Student: How does a small binder grip a mostly helical surface where greasy and aromatic side chains lie among charged and polar ones? The target is a ParB/Sulfiredoxin domain-containing protein from Tupanvirus, possibly just one domain of it.

Target sequence: MPQTFSNNHSVYSVDMMFAYLKSNNHPITKIFVQEYLDVLEYPGWGDPSKNIYYSAIDVINNPMKYKDDFKRILKADLSYPIIISADGFIVDGVHRLTKAYLEKIPQIKAYVFNEELMVKFKIADKTFDVWEKIDNMPIYEIISLYTERFCN

Starting minibinder, 74 residues: MSKMPVSEETYEMLKEKFKGEIVKMEAALVIAERYLKDGDYDFYKEAIDFLKEKLDPELLEIVKEDLKKEVESQ

In silico complex, binder last:
């Protein structure tokens, strides 16, 4: 399954976001960690196929149970900006956010995409069957769609 | 993320000549590198196949040749 971000309405390709950031000098800003503390409680990690869901707070509170995620938090490199969507959600970088929280670092670097760019990263409407469609989506198709949208 | 397939000077020349093909190349390579590091070799291969099938053949040959020269100069 390709890497995605979704809100209530749309599914977006994170692969396209990384491709865009490689080819373009998108501005880096700083965000306040304390404005995103609710993200640490969101159960966005786990294994959906086993109905397992946990949050960054769960990892912090039980490092031995969640060794791999705790190790990734400790090894996170804060020099790499996180990614934030036009509606203010963290697309990528929850381990970096969590590390900054633990180390009491008040601000971290971010790329913030506007609505115009988010439209170009969209790959599906969030319908009832969207995850089956995304699970079967080839990376070849993602790259093809990206090039159609960004090479002209 | 910062690694280029060619030198910076060569890259700027290629951007002027190939424009949109450079964007295509960079997308395929970034996505391939990320999935390779994640151990998803099927997705890695899809990204590489896209590059081989869809990149301008002249640009593809230039990139391959530049990589050979860099290896040989070591």
């Amino acid at each position: 399954m390709p890497q995605t971000f979704s809100n209530n309405h749309s599914v977006y390709s994170v692969d396209m976001m990384f491709a865009y950031l490689k080819s373009n000098n998108h501005p880096i800003t700083k965000i306040f960690v304390q404005e995103y503390l609710d993200v640490l409680e969101y159960p966005g990690w786990g294994d959906p196929s086993k109905n397992i869901y946990y949050s960054a707070i769960d990892v912090i509170n039980n490092p031995m149970k969640y060794k791999d995620d705790f190790k990734r938090i400790l090894k996170a490199d804060l020099s790499y900006p996180i990614i934030i969507s036009a509606d203010g959600f963290i697309v990528d970088g929850v381990h970096r956010l969590t590390k900054a929280y633990l180390e009491k670092i008040p601000q971290i670097k971010a790329y913030v995409f506007n609505e115009e760019l988010m439209v170009k990263f969209k790959i599906a409407d969030k319908t009832f069957d969207v995850w089956e469609k995304i699970d079967n989506m080839p990376i070849y198709e993602i790259i093809s769609l990206y090039t159609e949208r960004f090479c002209n | 993320m910062s690694k280029m397939p060619v030198s910076e000077e060569t890259y700027e020349m290629l951007k002027e000549k190939f424009k949109g093909e450079i964007v295509k190349m960079e997308a395929a390579l970034v996505i391939a590198e990320r999935y390779l590091k994640d151990g998803d070799y099927d997705f890695y291969k899809e990204a590489i196949d896209f590059l081989k099938e869809k990149l301008d053949p002249e640009l593809l040959e230039i990139v391959k040749e530049d990589l050979k020269k860099e290896v040989e100069s070591q």

Tutor: It must cover the nonpolar surface without leaving polar groups buried and unpaired. The starting design uses its second and third helices. All structures and binding outcomes here come from computational prediction, not measurement. Each trial changes the template, meaning the best binder so far.

Student: The first trial makes D49N and F50L in the binder's third helix. How does it rank?

Tutor: Far worse. Phe50 spans the target's Tyr140, Ile143, Ser144 and Thr147, whereas leucine reaches only Tyr140 and Ile143. Asn49 loses aspartate's faint touch on Tyr140, and the binder's Glu46 and Glu53 lose hydrogen bonds there. Either change could be responsible.

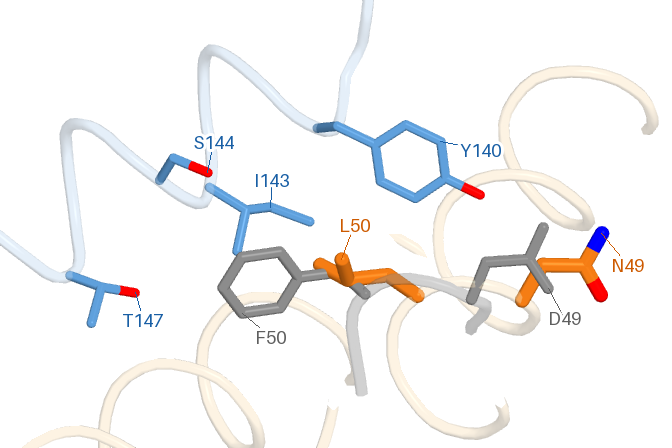
F50L and D49N near Tyr140, Ile143, Ser144 and Thr147, with old side chains gray, new ones orange and target residues blue. These views use one predicted model apiece and draw its polar contacts as dashes; some don't hold up in repeat predictions, and the text doesn't count them.

Student: What about I31N, in the second helix?

Tutor: It underperforms badly in silico. Ile31 lies against the target's Asp15 and Ile143, and with asparagine no reliable complex emerges. A polar amide is probably costly to bury there.

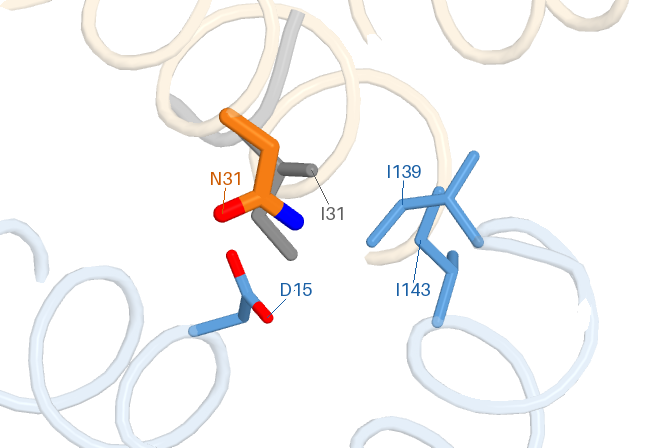
I31N beside the target's Asp15, Ile139 and Ile143.

Student: And E26L, on the same helix?

Tutor: It is predicted to bind far worse. Glu26 rests against the target's Lys22 and hydrogen-bonds to Ser23. Leucine offers neither charge nor a hydrogen-bonding side chain, which may be why the binder's placement becomes uncertain.

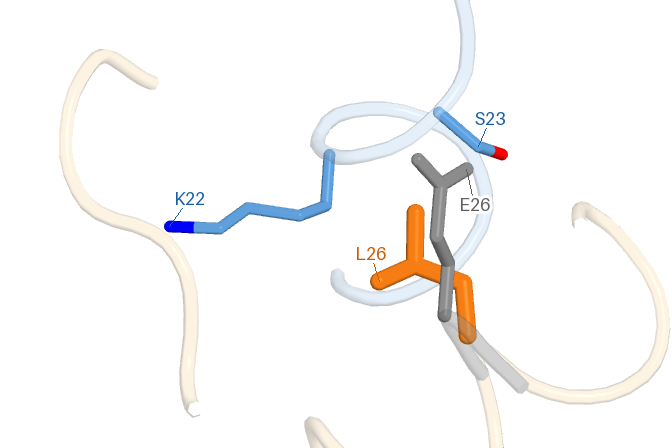
E26L beside the target's Lys22 and Ser23.

Student: Suppose E26A comes with V23R, a turn earlier?

Tutor: That ranks far worse, with no dependable binding arrangement. Alanine removes the group that bonds to the target's Ser23, while arginine puts a long, charged chain where valine meets Cys151. Their effects can't be separated.

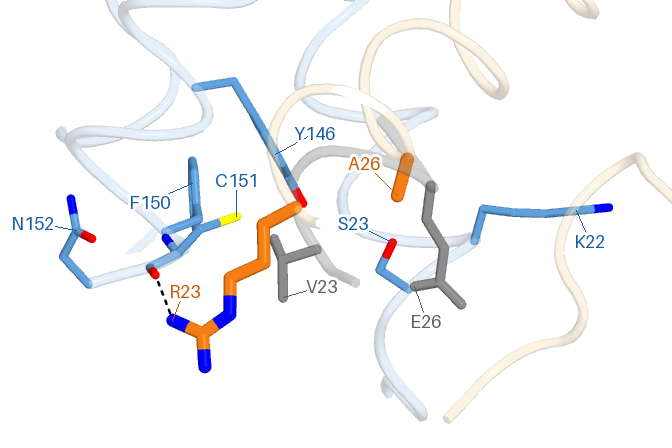
V23R and E26A near the target's Lys22, Ser23, Tyr146, Phe150 and Cys151.

Student: What of E26D with R34A, further along that helix?

Tutor: The pair underperforms in silico. Aspartate keeps the charge but only grazes the target's Ser23, presumably being too short. Alanine still meets Phe18, as arginine does. The binder's Val23 and Ile31 also lose contact with Cys151 and Ile143, respectively.

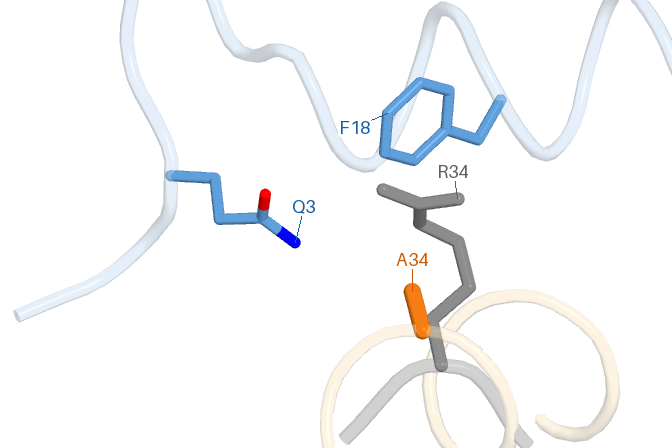
R34A near the target's Gln3 and Phe18.

Student: How does I31M do?

Tutor: It ranks better and becomes the template. Methionine keeps the target's Asp15 and Ile143 and also reaches Ile142, so a flexible nonpolar chain seems to suit this spot. The binder's Lys3, in a loop, gains backbone hydrogen bonds to Leu21 and Asn24, though Tyr35 loses its bond to the target's Gln3.

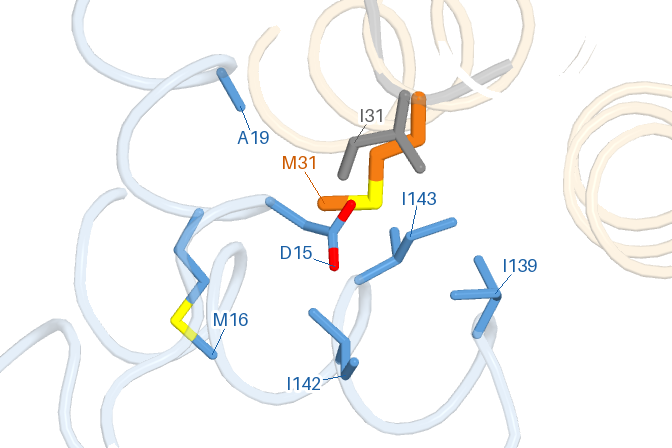
I31M among the target's Asp15, Ile139, Ile142 and Ile143.

Student: And E26R?

Tutor: Predicted binding is far worse. Arginine still hydrogen-bonds to the target's Ser23, so that bond alone is not enough. A positive charge near the target's Lys22 may be unwelcome, and the binder's Lys3 loses its bond to Leu21.

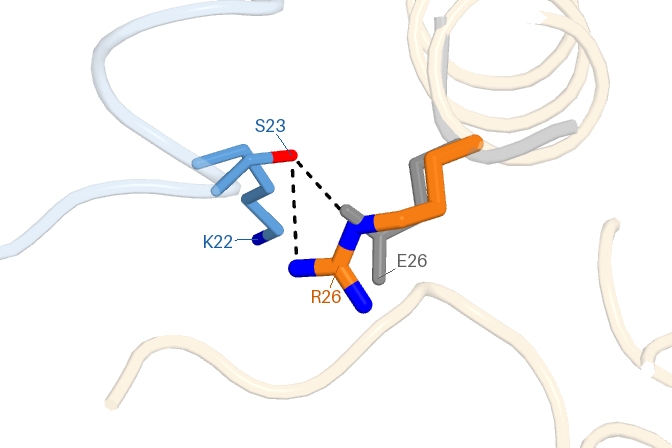
E26R beside the target's Lys22 and Ser23.

Student: Next come Y35E in the second helix and F43G in the third.

Tutor: They underperform heavily in silico, leaving the complex ill-defined. Tyr35 hydrogen-bonds to the target's Asp15 and leans on Ile139, while Phe43 covers Met1, Pro2 and Ile139. Both rings disappear, glutamate could repel Asp15, and glycine tends to destabilize helices.

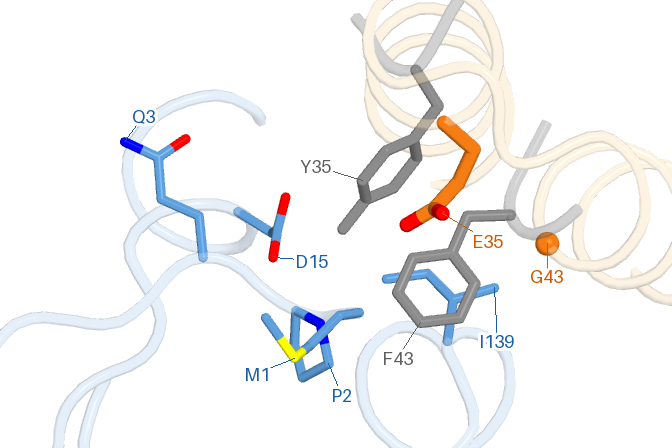
Y35E and F43G near the target's Met1, Pro2, Asp15 and Ile139.

Student: What about Y35R, with M4N in the binder's opening loop?

Tutor: That ranks far worse, and no convincing docking remains. Arginine could in principle pair with the target's Asp15, but may replace the ring poorly against Ile139. Asparagine also removes the methionine lying along Lys22, so the blame is unassigned.

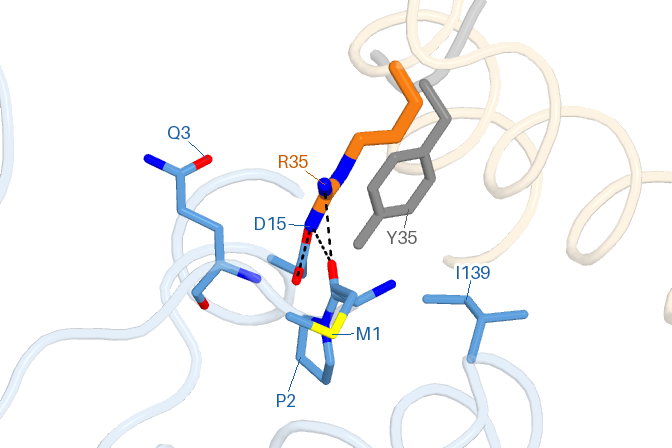
Y35R near the target's Gln3, Asp15 and Ile139.

Student: And A27Q, in the second helix?

Tutor: It is predicted to bind much worse. Ala27 sits against the target's Tyr146, and with glutamine the binder finds no trustworthy position. I infer too little room for a longer, polar side chain.

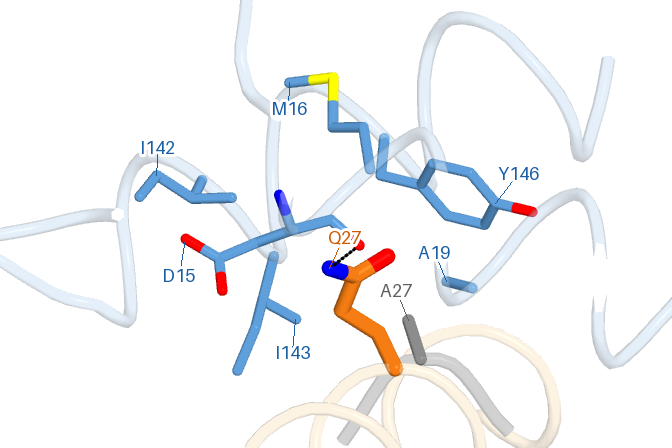
A27Q near the target's Ala19, Ile143 and Tyr146.

Student: Now I22E and M31I, both in that helix?

Tutor: They outperform the template in silico and replace it. Isoleucine gives up the target's Ile142, and the binder's Tyr35 regains its bond to Gln3. The design now differs from the start only by I22E, which points to that change. Yet neither residue at binder position 22 makes lasting contact with the target, so contacts don't explain the gain.

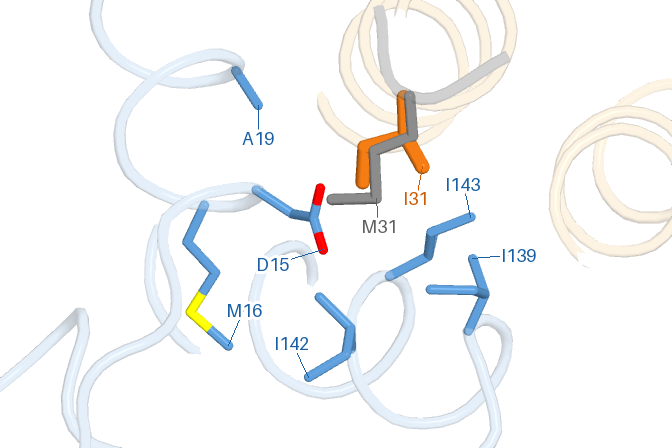
M31I among the target's Asp15, Ile139, Ile142 and Ile143.

Student: What about V23T, with A47Q in the third helix?

Tutor: Together they rank far worse. Val23 here touches the target's Tyr146 and Phe150, while threonine, similar in shape but polar, keeps only Tyr146. Position 47 merely brushes Ile139 and Ile143 either way. The binder's Tyr35 and Glu46 also lose hydrogen bonds to the target backbone.

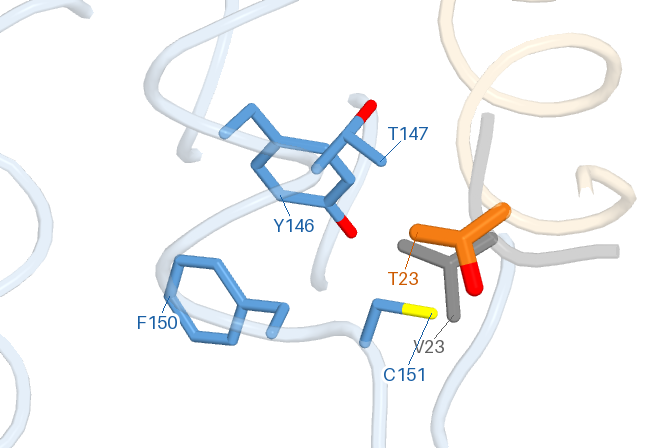
V23T near the target's Tyr146, Thr147, Phe150 and Cys151.

Student: And K24Y in the second helix with E46F in the third?

Tutor: They underperform by a wide margin in silico. Tyrosine extends from the target's Thr147 to Tyr140, Ile143 and Ser144, and phenylalanine spreads over Met1, Pro2, Pro138 and Ile139. But the binder shifts, and the hydrogen bond from position 46 to Ile139's backbone goes, as do Lys3's to Leu21 and Asn24. Broader contact need not mean a better fit.

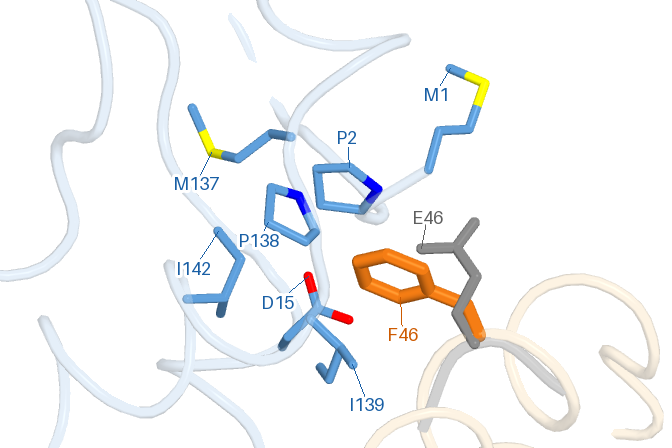
E46F near the target's Met1, Pro2, Pro138 and Ile139, with the old binder laid onto the new pose.

Student: How about E26L with F43M?

Tutor: That is predicted to bind worse. Methionine keeps the ring's partners, the target's Met1, Pro2 and Ile139. Leucine touches Lys22 and Ser23 without the hydrogen bond, and the binder's Lys3 lets go, although Arg34 gains a salt bridge to Asp92. E26L is the likelier cause, given its result alone.

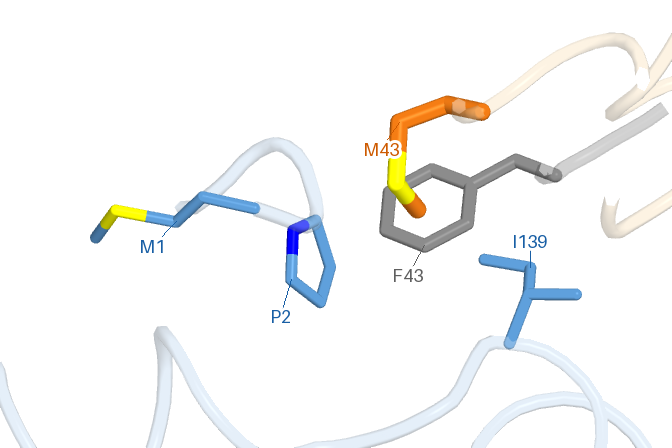
F43M against the target's Met1, Pro2 and Ile139.

Student: And R34N by itself?

Tutor: It ranks about level, so the template stays. Asparagine keeps the contact with the target's Phe18 but drops arginine's hydrogen bond to Gln3. That bond and the positive charge appear dispensable.

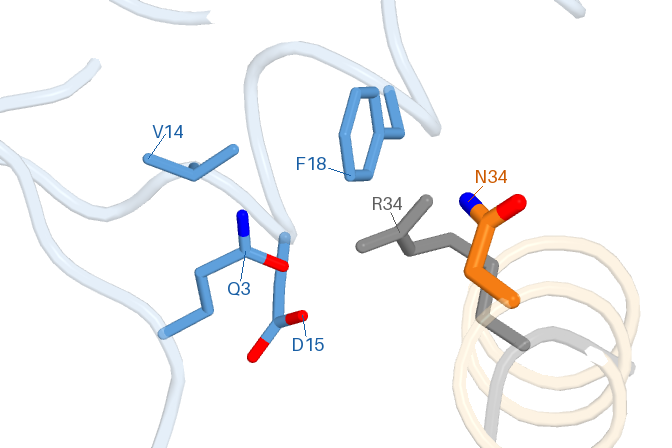
R34N near the target's Gln3, Asp15 and Phe18.

Student: What about R34Q with F50V?

Tutor: The pair outperforms in silico and becomes the template. Glutamine stays against the target's Phe18 without bonding to Gln3, and valine meets Tyr140 and Ile143, as phenylalanine does in the preceding template. Position 50 apparently needs no ring, but the contacts neither explain the gain nor credit either change.

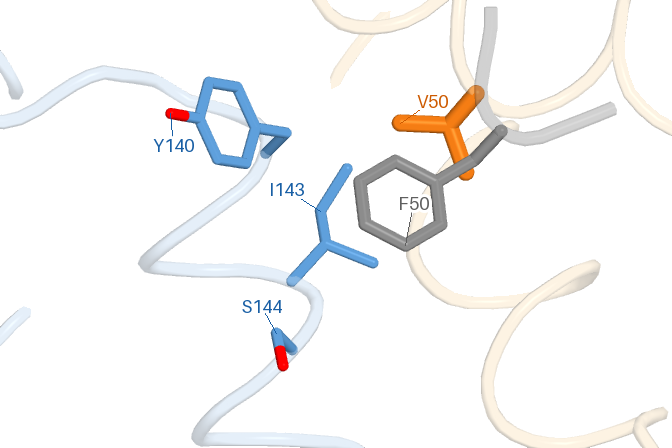
F50V beside the target's Tyr140, Ile143 and Ser144.

Student: And V23Y with E26L?

Tutor: They rank much worse. Tyrosine trades the target's Tyr146 for Phe150 while keeping Cys151, and leucine touches Ser23 without bonding. The binder's Lys3 loses its bonds to Leu21 and Asn24. Since E26L is costly alone, tyrosine's share is unclear.

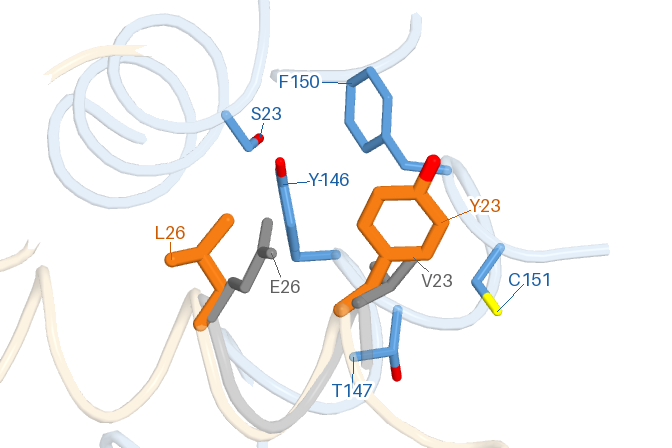
V23Y and E26L near the target's Ser23, Tyr146, Phe150 and Cys151.

Student: What of K3Q in the loop, with E46L?

Tutor: Predicted binding is worse. Lys3 hydrogen-bonds to the target's backbone at Leu21, Lys22 and Asn24, whereas glutamine only skims Lys22 and Asn25. Leucine stays against Ile139 but cannot bond to its backbone as glutamate does. Either loss could matter.

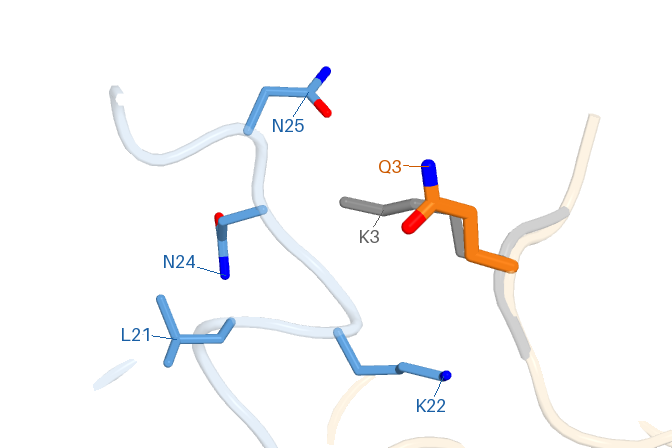
K3Q near the target's Leu21, Lys22, Asn24 and Asn25.

Student: And I31K?

Tutor: It underperforms sharply in silico, with no credible bound arrangement. Lysine might pair with the target's Asp15, but it brings a charge where isoleucine lies against Ile143. With the asparagine and methionine results, that suggests a nonpolar requirement.

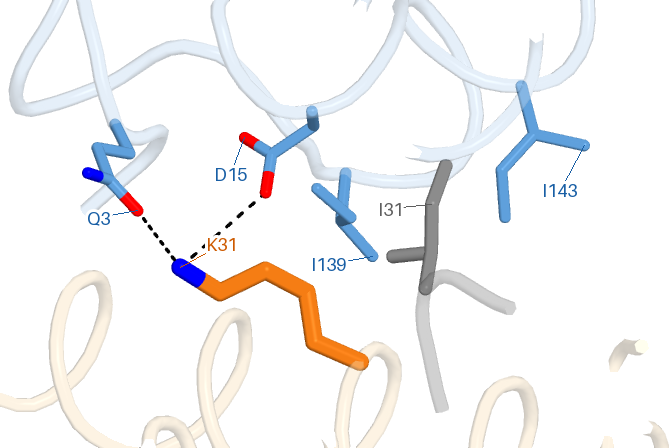
I31K near the target's Asp15, Ile139 and Ile143.

Student: Which design is best overall?

Tutor: The one carrying I22E, R34Q and F50V. It ranks far better than the start, with a confidently predicted interface.

Final sequence: MSKMPVSEETYEMLKEKFKGEEVKMEAALVIAEQYLKDGDYDFYKEAIDVLKEKLDPELLEIVKEDLKKEVESQ

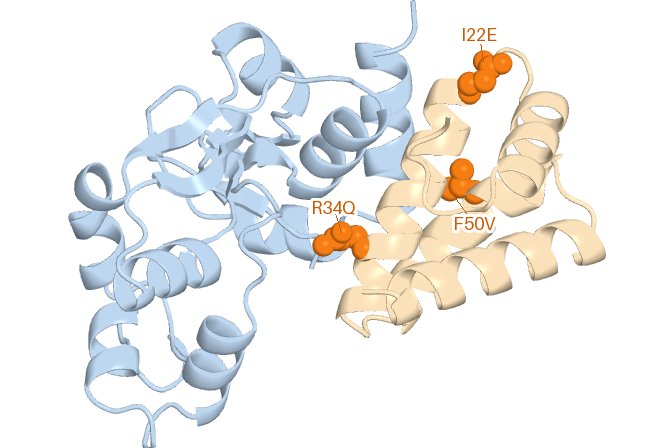
The final complex, target pale blue and binder pale orange, with side chains that differ from the start as orange spheres.

Student: So what does this target want from a binder?

Tutor: The predictions favor a nonpolar core: isoleucine or methionine at binder position 31 against the target's Ile143, with small Ala27 and Val23 against Tyr146. They favor keeping Tyr35 and Phe43 around the target's Ile139 and Val50 by Tyr140, though those positions change only in pairs.

Around that core, they favor the binder's Glu26 beside Ser23 and, less certainly, Lys3 and Glu46 bonding to the target's backbone. Position 34 tolerates an uncharged amide against Phe18, and glutamate is favored at binder position 22 for unclear reasons. They weigh against polar or charged side chains at 31, glutamine at 27, replacing Glu26, and adding rings at 24 and 46 together.